# Reading side-chain swaps in a minibinder

The target is a pyridoxamine 5'-phosphate oxidase N-terminal domain-containing protein from Chloroflexota.

Target sequence: MPGLSNHQIELLKEPHIAQFVTLMDDGSPQISPVWIDTDGINVLVNSALGRLKTNNIERDSRVAVGVYDPANAYSRVVNITGTVTRITQDGADEHINFLAKKYLNTEEYEGRNIQDTRVIIVIKPDRITGI

Starting binder, the first baseline: MTAEELAEEIDRAARVFERLEEIDRAKGRGFAEEFRRGAERLRRLARAVRDTGDAERYAAEYAELREQVPD

Modelled complex:
């Protein structure tokens, strides 16, 4: 069973843009930029219900995530093939504000809409590659 | 969703790119124009929604653009 190394956990906690891959209805890949986090075991992504990426994972839980440190792009990279094991509203509002502080240095996420239902997408790593 | 509600949502999404532009400009990384263009595209879409009053017409375009705004 693959596990995140300490270096990979550090990379996921740093404010680097990740690329998140989900599967369309016809099986083709969809890719979008996301902010990334980890609880040390799983990869965490925050989004809202009704987005293309959230609709895709509700239908097909297979995903991929890639992130690298742009200052060390050849040596600080992690690529994960994973499975979404949970999509939860619990703590999601606080989590998007935490991510906004991490990435934008703002106390609240300014891109949030009143009608958004925020969710944390919990991704179990199935295969981990990179350095 | 009303046209005004959609336009406000698009404007909030544009603010994410505007914040990223500010950050990039402060660090001198040379990519601020890309963020500014993204924000301007969203702001033009919000104006179009308000001018026409037709949220349904623009909902699919916005959904596609929203995927490119990080959160």
């Amino acid at each position: 069973m693959p596990g995140l190394s300490n270096h990979q956990i550090e990379l996921l906690k740093e404010p680097h843009i990740a690329q998140f891959v989900t599967l369309m209805d016809d099986g083709s890949p969809q890719i979008s930029p996301v902010w990334i986090d980890t609880d040390g075991i799983n990869v965490l992504v925050n989004s809202a219900l009704g987005r293309l990426k959230t609709n895709n994972i509700e239908r097909d839980s297979r995903v991929a995530v890639g992130v690298y440190d742009p200052a060390n792009a050849y040596s600080r990279v992690v690529n994960i093939t994973g499975t979404v094991t949970r999509i939860t509203q619990d703590g999601a509002d606080e989590h998007i504000n935490f991510l906004a502080k991490k990435y934008l240095n703002t106390e609240e996420y300014e891109g949030r809409n009143i009608q958004d239902t925020r969710v944390i997408i919990v991704i179990k790593p199935d295969r981990i590659t990179g350095i | 969703m009303t046209a005004e509600e959609l336009a406000e949502e698009i404007d909030r999404a544009a603010r994410v790119f505007e914040r990223l532009e500010e950050i990039d400009r402060a660090k001198g990384r040379g990519f601020a124009e890309e963020f500014r263009r993204g924000a301007e595209r969203l702001r033009r879409l919000a104006r179009a929604v308000r001018d026409t009053g037709d949220a349904e017409r623009y909902a699919a375009e916005y959904a596609e653009l929203r995927e490119q705004v990080p959160d």

Every structure and binding outcome here is a computational prediction, not an experimental measurement.

## Glu67Met

Q: Glu67, in binder helix 3, forms a salt bridge with target Lys53, rests against Leu52, and hydrogen-bonds to Gln30 and the Leu52 backbone. After Glu67Met, does the binder bind more or less avidly?

A: Far less avidly, the prediction suggests. The variant cannot be placed on the target with confidence. Methionine has no carboxylate, so a polar anchor is probably lost.

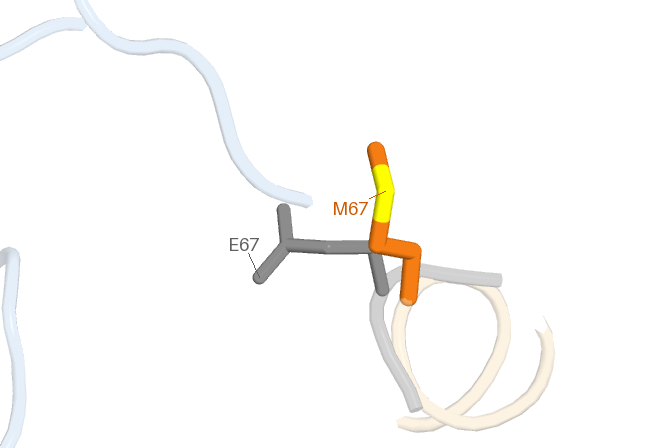
Glu67Met, with the old binder overlaid on the new pose, shows the old side chain in gray and the new in orange; target residues, blue in close-ups, are too distant to appear. Only one of the repeated predictions is pictured each time, with dashes for its possible hydrogen bonds; the text follows the consensus of the predictions, so the two can differ.

## Pro70Ile

Q: Pro70, in the binder's tail, lies against target Ile17 and Trp35, and its backbone hydrogen-bonds to Tyr109. What is the expected binding outcome of Pro70Ile?

A: Probably diminished binding. Isoleucine meets target Pro33, Val34 and Trp35, but the Tyr109 bond disappears, as does binder Asp71's backbone bond to Trp35. Proline's rigid ring may help position the tail.

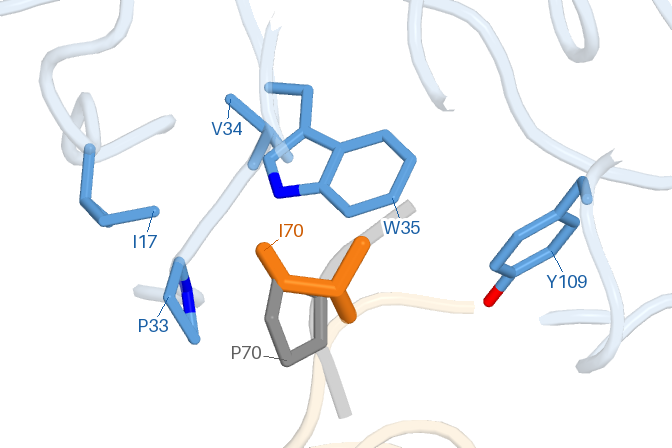
Pro70Ile beside target Ile17, Pro33, Val34, Trp35 and Tyr109.

## Val69Leu

Q: Val69, also in the binder's tail, only grazes target Tyr109. Does Val69Leu favour or disfavour binding?

A: It is predicted to disfavour binding. Leucine brushes target Pro33. Binder Asp71 gains bonds to target Ser47 and Lys53 but loses its backbone bond to Trp35, suggesting that the longer side chain displaces the tail.

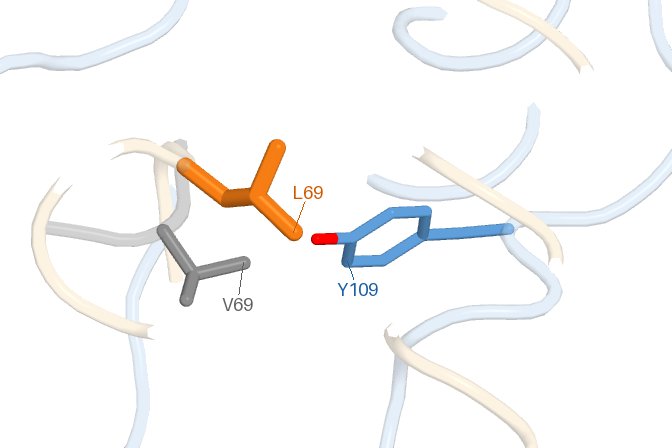
Val69Leu shown with target Tyr109.

## Ile23Val

Q: Ile23, in binder helix 1, sits against target Leu104. How does Ile23Val alter the way the binder recognises the target?

A: Predicted recognition improves, and this variant becomes the baseline. Valine keeps the Leu104 contact, while binder Arg19 settles against target Glu110. A smaller hydrophobic side chain may let the helix seat more comfortably.

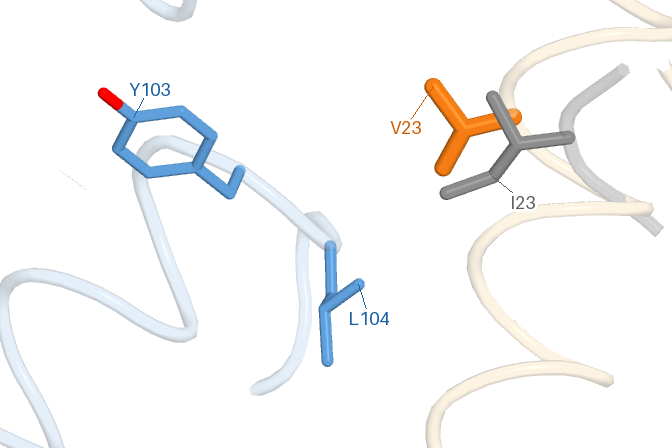
Ile23Val with target Tyr103 and Leu104.

## Glu67Tyr

Q: Binder Glu67 still engages target Gln30, Leu52 and Lys53, now including the Lys53 backbone. After Glu67Tyr, does the binder hold on more or less avidly?

A: Much less avidly, as modelled. Tyrosine only skims target Gln30, Ser32 and Pro33. Its bulky, neutral side chain apparently cannot replace glutamate's salt bridge and hydrogen bonds.

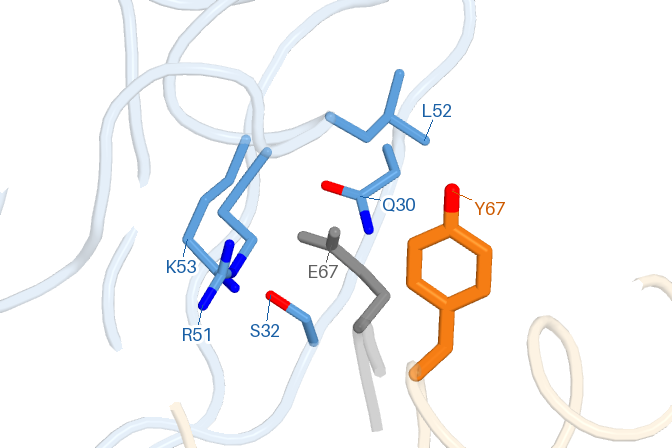
Glu67Tyr among target Gln30, Ser32, Arg51, Leu52 and Lys53.

## Gln68Val

Q: Gln68, at the end of binder helix 3, makes faint contact with target Ile31 and Pro33. What binding outcome is expected from Gln68Val?

A: Probably greatly diminished binding. Valine grazes Pro33, and distant binder Glu9 lets go of target Asn113. The local contacts do not explain so large an effect, though beta-branched valine may unsettle the helix.

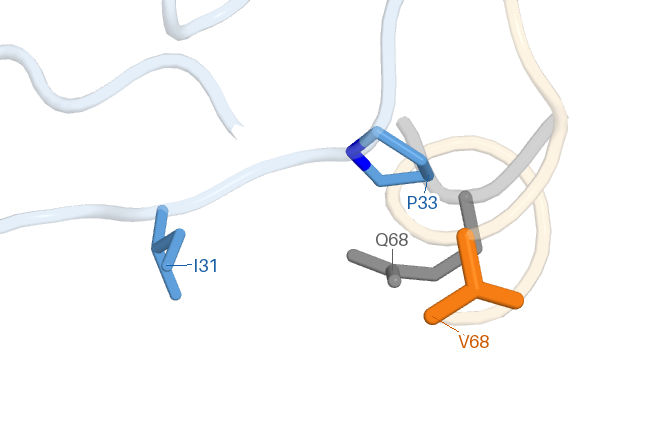
Gln68Val near target Ile31 and Pro33.

## Pro70Trp

Q: In this baseline, binder Pro70 rests on target Trp35 and bonds to Tyr109 through its backbone. Does Pro70Trp favour or disfavour binding?

A: It strongly disfavours predicted binding. Tryptophan spreads over target Ile17, Pro33, Val34 and Trp35, but binder positions 66 and 70 lose their hydrogen bonds to Tyr109. Extra hydrophobic surface seems a poor substitute for proline's shape.

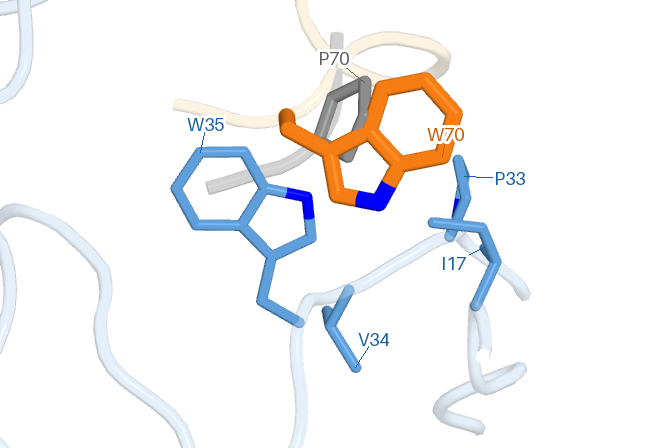
Pro70Trp with target Ile17, Pro33, Val34 and Trp35.

## Glu9Ala+Arg66Lys

Q: Glu9, in binder helix 1, hydrogen-bonds to target Asn113. Arg66, in helix 3, leans on target Arg51 despite their like charges, and bonds to Tyr109 and the Gly111 backbone. How does Glu9Ala+Arg66Lys alter recognition?

A: Computed recognition worsens. Alanine scarcely reaches Asn113, and lysine stays beside Arg51 without arginine's hydrogen bonds. Either loss could contribute.

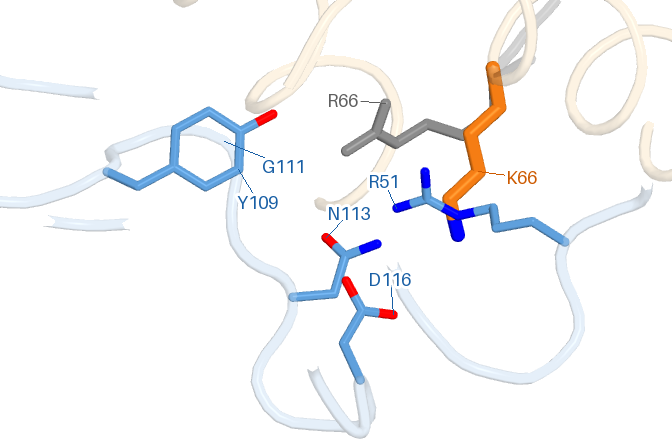
Arg66Lys with target Arg51, Tyr109, Gly111, Asn113 and Asp116.

## Arg66Gln+Gln68Asp

Q: Binder Arg66 bonds to target Tyr109 and Gly111 near the positive Arg51 and Arg118, while binder Gln68 brushes target Ile31 and Pro33. What is the expected outcome of Arg66Gln+Gln68Asp?

A: Probably weaker binding. Glutamine touches Arg51 without repulsion but loses the hydrogen bonds, and aspartate only grazes Pro33. The lost bonds may outweigh the charge relief, though the swaps cannot be judged separately.

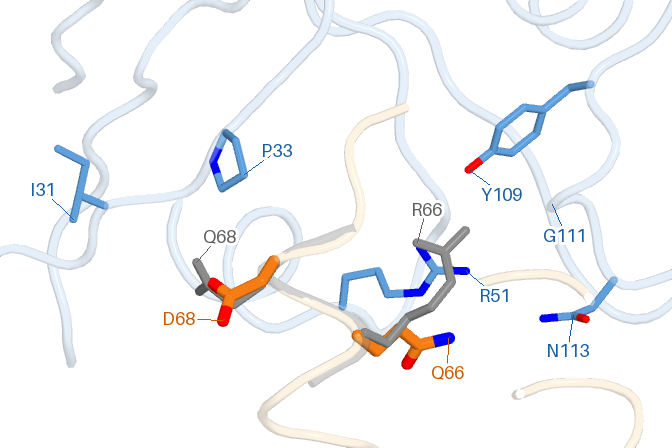
Arg66Gln+Gln68Asp with target Ile31, Pro33, Arg51, Tyr109, Gly111 and Asn113.

## Arg66Lys

Q: Binder Arg66 reaches target Arg51, Tyr109 and Gly111. Does Arg66Lys alone favour or disfavour binding?

A: It disfavours binding in the prediction. Lysine remains against the like-charged Arg51 and loses the bonds to Tyr109 and Gly111. Binder Glu67 also releases target Gln30. Since the charge is preserved, arginine's branched, hydrogen-bonding tip is probably what matters.

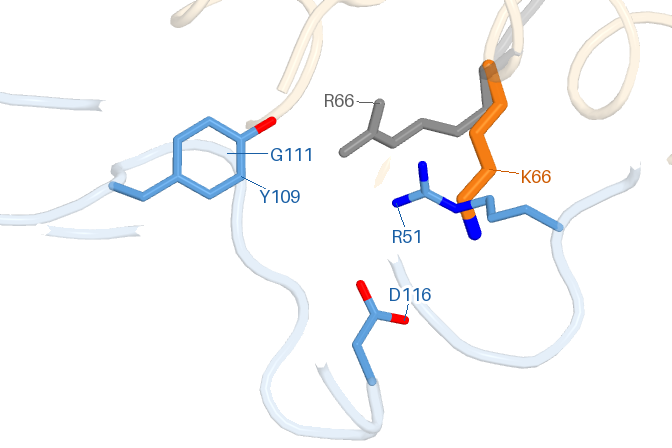
Arg66Lys beside target Arg51, Tyr109, Gly111 and Asp116.

## Asp71Ala

Q: Asp71, the binder's last residue, forms salt bridges with target Arg51 and Arg118, touches Tyr109, and pairs backbones with Trp35. How does Asp71Ala alter recognition?

A: Recognition is predicted to improve, and the swap joins the baseline. Alanine nestles against Trp35 and Tyr109, while its backbone hydrogen-bonds to Arg51, Tyr109 and Arg118. Binder Pro70 also gains contact with target Val34. The chain's terminal carboxylate may satisfy the arginines, leaving a methyl group to suit the aromatic rings.

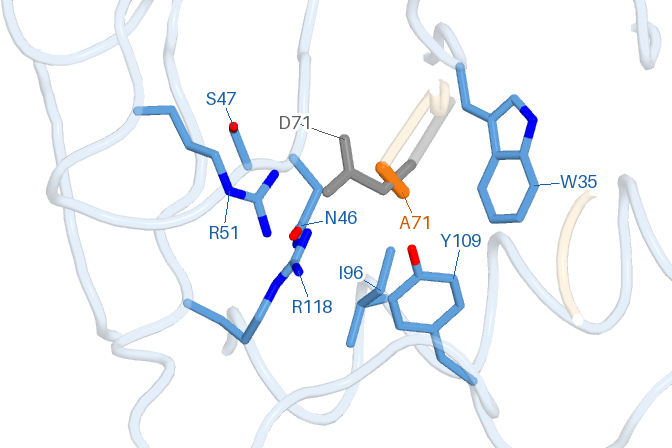
Asp71Ala among target residues including Trp35, Arg51, Tyr109 and Arg118.

## Ala26Glu+Ala71Asp

Q: Ala26, in binder helix 1, has no lasting target contact, while Ala71 lies against target Trp35 and Tyr109. After Ala26Glu+Ala71Asp, is binding more or less avid?

A: Far less avid, by prediction. Glu26 finds no stable partner. Asp71 restores its salt bridges, but binder Pro70 leaves target Val34. Undoing the alanine fit plausibly contributes, although the contacts do not explain the size of the drop.

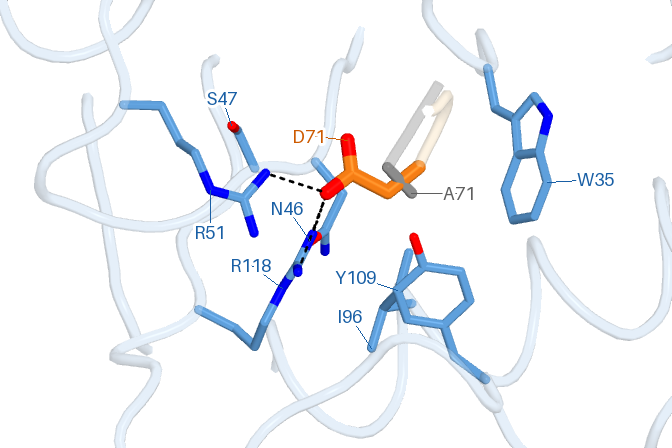
Ala71Asp with target residues including Trp35, Arg51, Tyr109 and Arg118.

## Arg12Asp

Q: Arg12, in binder helix 1, hydrogen-bonds to the backbone of target Arg112. What is the expected binding outcome of Arg12Asp?

A: Probably diminished binding. Aspartate touches target Gly111 and Arg112 without that bond, and binder Arg66 loses its bond to Gly111. This target loop seems to prefer a long hydrogen-bond donor here.

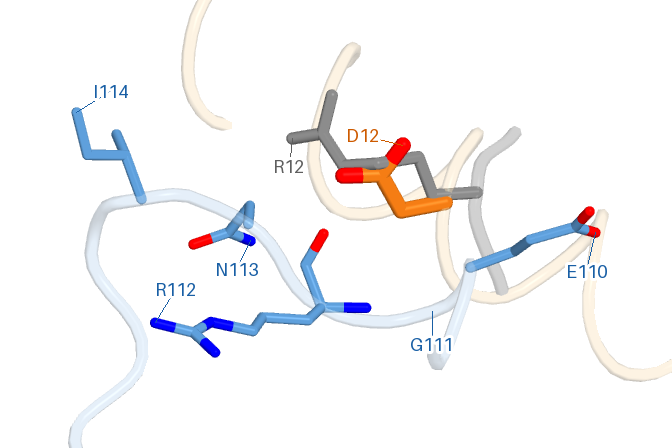
Arg12Asp beside the target loop from Glu110 to Ile114.

## Glu9Asn+Arg29Leu

Q: Binder Glu9 touches and hydrogen-bonds to target Asn113, while Arg29, in a binder loop, just brushes target Pro15. Does Glu9Asn+Arg29Leu favour or disfavour binding?

A: It favours predicted binding, and both swaps enter the baseline. Asn9 stays against Asn113 and bonds to the target Ile114 backbone, whereas Leu29 has no persistent target contact. Binder Glu5 and Glu8 now meet Ile114, and binder Tyr62 bonds to Asn113. A closer fit along this loop may explain the gain, but neither swap is tested alone.

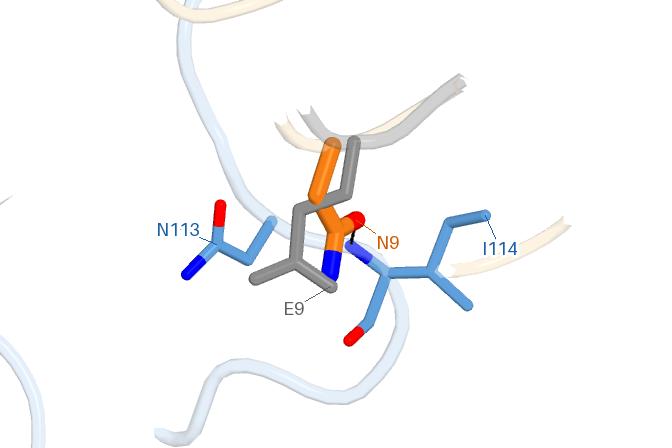
Glu9Asn with target Asn113 and Ile114.

## Arg66Glu+Glu67Tyr

Q: Binder Arg66 now bonds to target Tyr109, Gly111 and Asn113, and its neighbour Glu67 holds target Gln30, Leu52 and Lys53. How does Arg66Glu+Glu67Tyr alter recognition?

A: Modelled recognition worsens sharply. Glu66 gains a salt bridge with target Arg51 and keeps a bond to Asn113, but Tyr67 makes only glancing contacts. Glu67Tyr was very costly alone on an earlier baseline, so it may account for much of this loss.

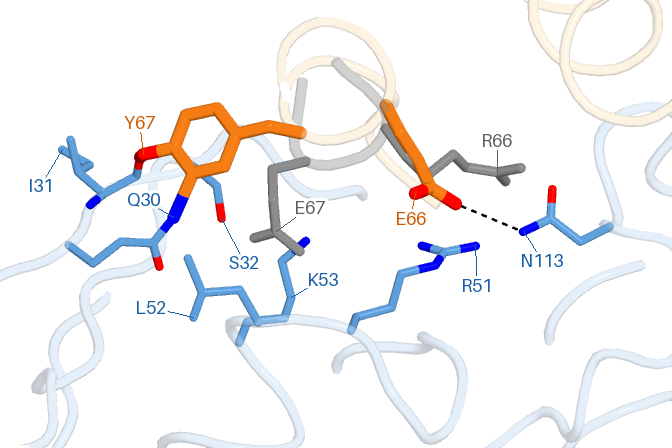
Arg66Glu+Glu67Tyr with target residues including Gln30, Arg51, Leu52, Lys53 and Asn113.

## Tyr62Phe

Q: Tyr62, in binder helix 3, rests against target Asn113 and hydrogen-bonds to it. After Tyr62Phe, does the binder bind more or less avidly?

A: Apparently neither; predicted binding is about the same, and the baseline keeps tyrosine. Phenylalanine lacks the hydroxyl and hardly reaches Asn113, suggesting that this bond adds little.

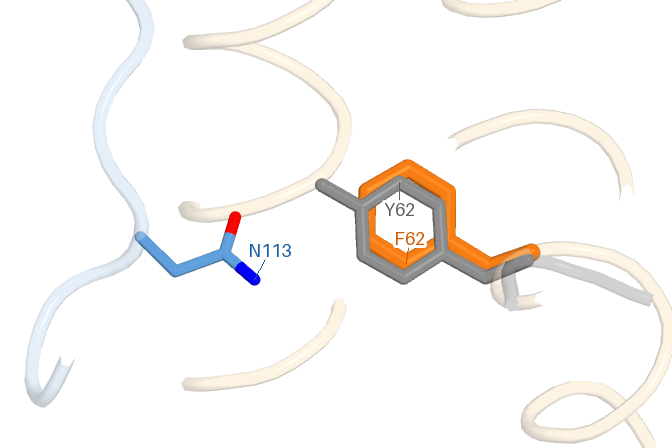
Tyr62Phe next to target Asn113.

## Ala71Asp

Q: Binder Ala71 fits against target Trp35 and Tyr109, with its backbone bonded to Arg51 and Arg118. What outcome is expected from Ala71Asp alone?

A: Probably diminished binding. The salt bridges and the backbone bond to Trp35 return, while binder Pro70 again loses target Val34. Stripping water from an extra charged group may cost more than those bridges repay.

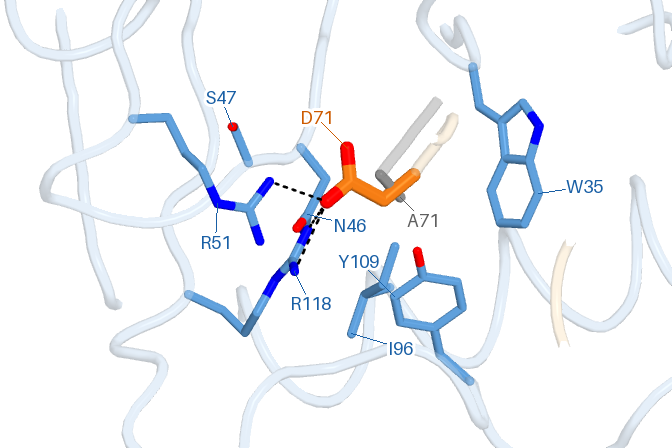
Ala71Asp amid target residues including Trp35, Arg51, Tyr109 and Arg118.

## Arg15Ala

Q: Arg15, in binder helix 1, lightly touches target Glu110. Does Arg15Ala favour or disfavour binding?

A: It is predicted to do neither, so the baseline stands. Alanine makes no sustained target contact, and the arginine was probably too peripheral to matter much.

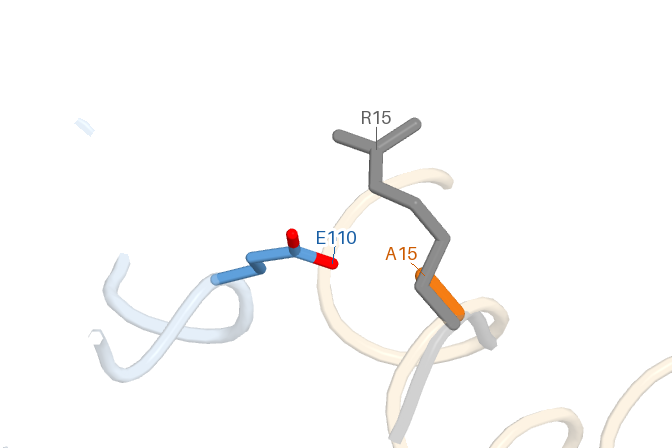
Arg15Ala shown with target Glu110.

## Glu9Asn+Ile23Val+Arg29Leu+Asp71Ala

The best design carries these four swaps. It is predicted to bind far better than the starting binder, and its interface is modelled with confidence.

Final sequence: MTAEELAENIDRAARVFERLEEVDRAKGLGFAEEFRRGAERLRRLARAVRDTGDAERYAAEYAELREQVPA

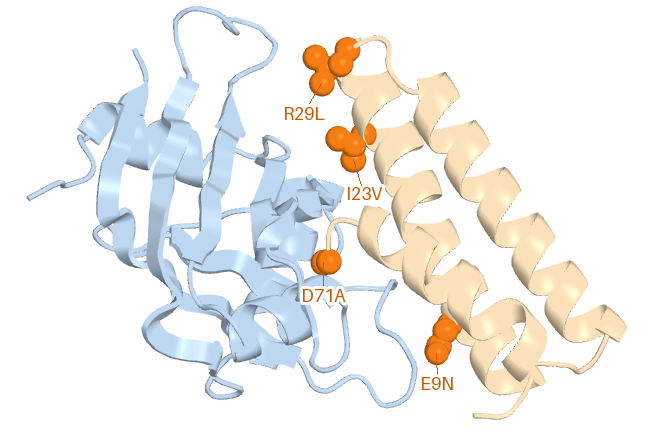
The whole final complex, with the target pale blue, the binder pale orange, and side chains that differ from the start as orange spheres.

## What this target wants from a binder

In binder helix 3, the predictions favour glutamate at 67, facing target Gln30, Leu52 and Lys53, and arginine at 66, bonding to target Tyr109, Gly111 and Asn113. In the tail, they favour proline at 70 against target Ile17, Val34 and Trp35. A small alanine at 71 fits against the aromatic rings and leaves its backbone to engage target Arg51 and Arg118.

Along helix 1, the favoured design places hydrophobic Val16 against target Tyr109, and Leu20 and Val23 against target Leu104. Binder Arg19 pairs with target Glu110, while binder Arg12 and Asn9 bond to the backbone of the same target loop. Positions 16, 19 and 20 are untested, and the benefit of Asn9 is seen only alongside Leu29.

The predictions argue against methionine or tyrosine at 67, lysine at 66, valine at 68, bulkier side chains at 69 or 70, and aspartate at 12 or 71. Positions 15 and 62 tolerate the swaps tried. Overall, they favour keeping the tail's shape and the hydrogen bonds of Arg66 and Glu67 over adding bulk or salt bridges.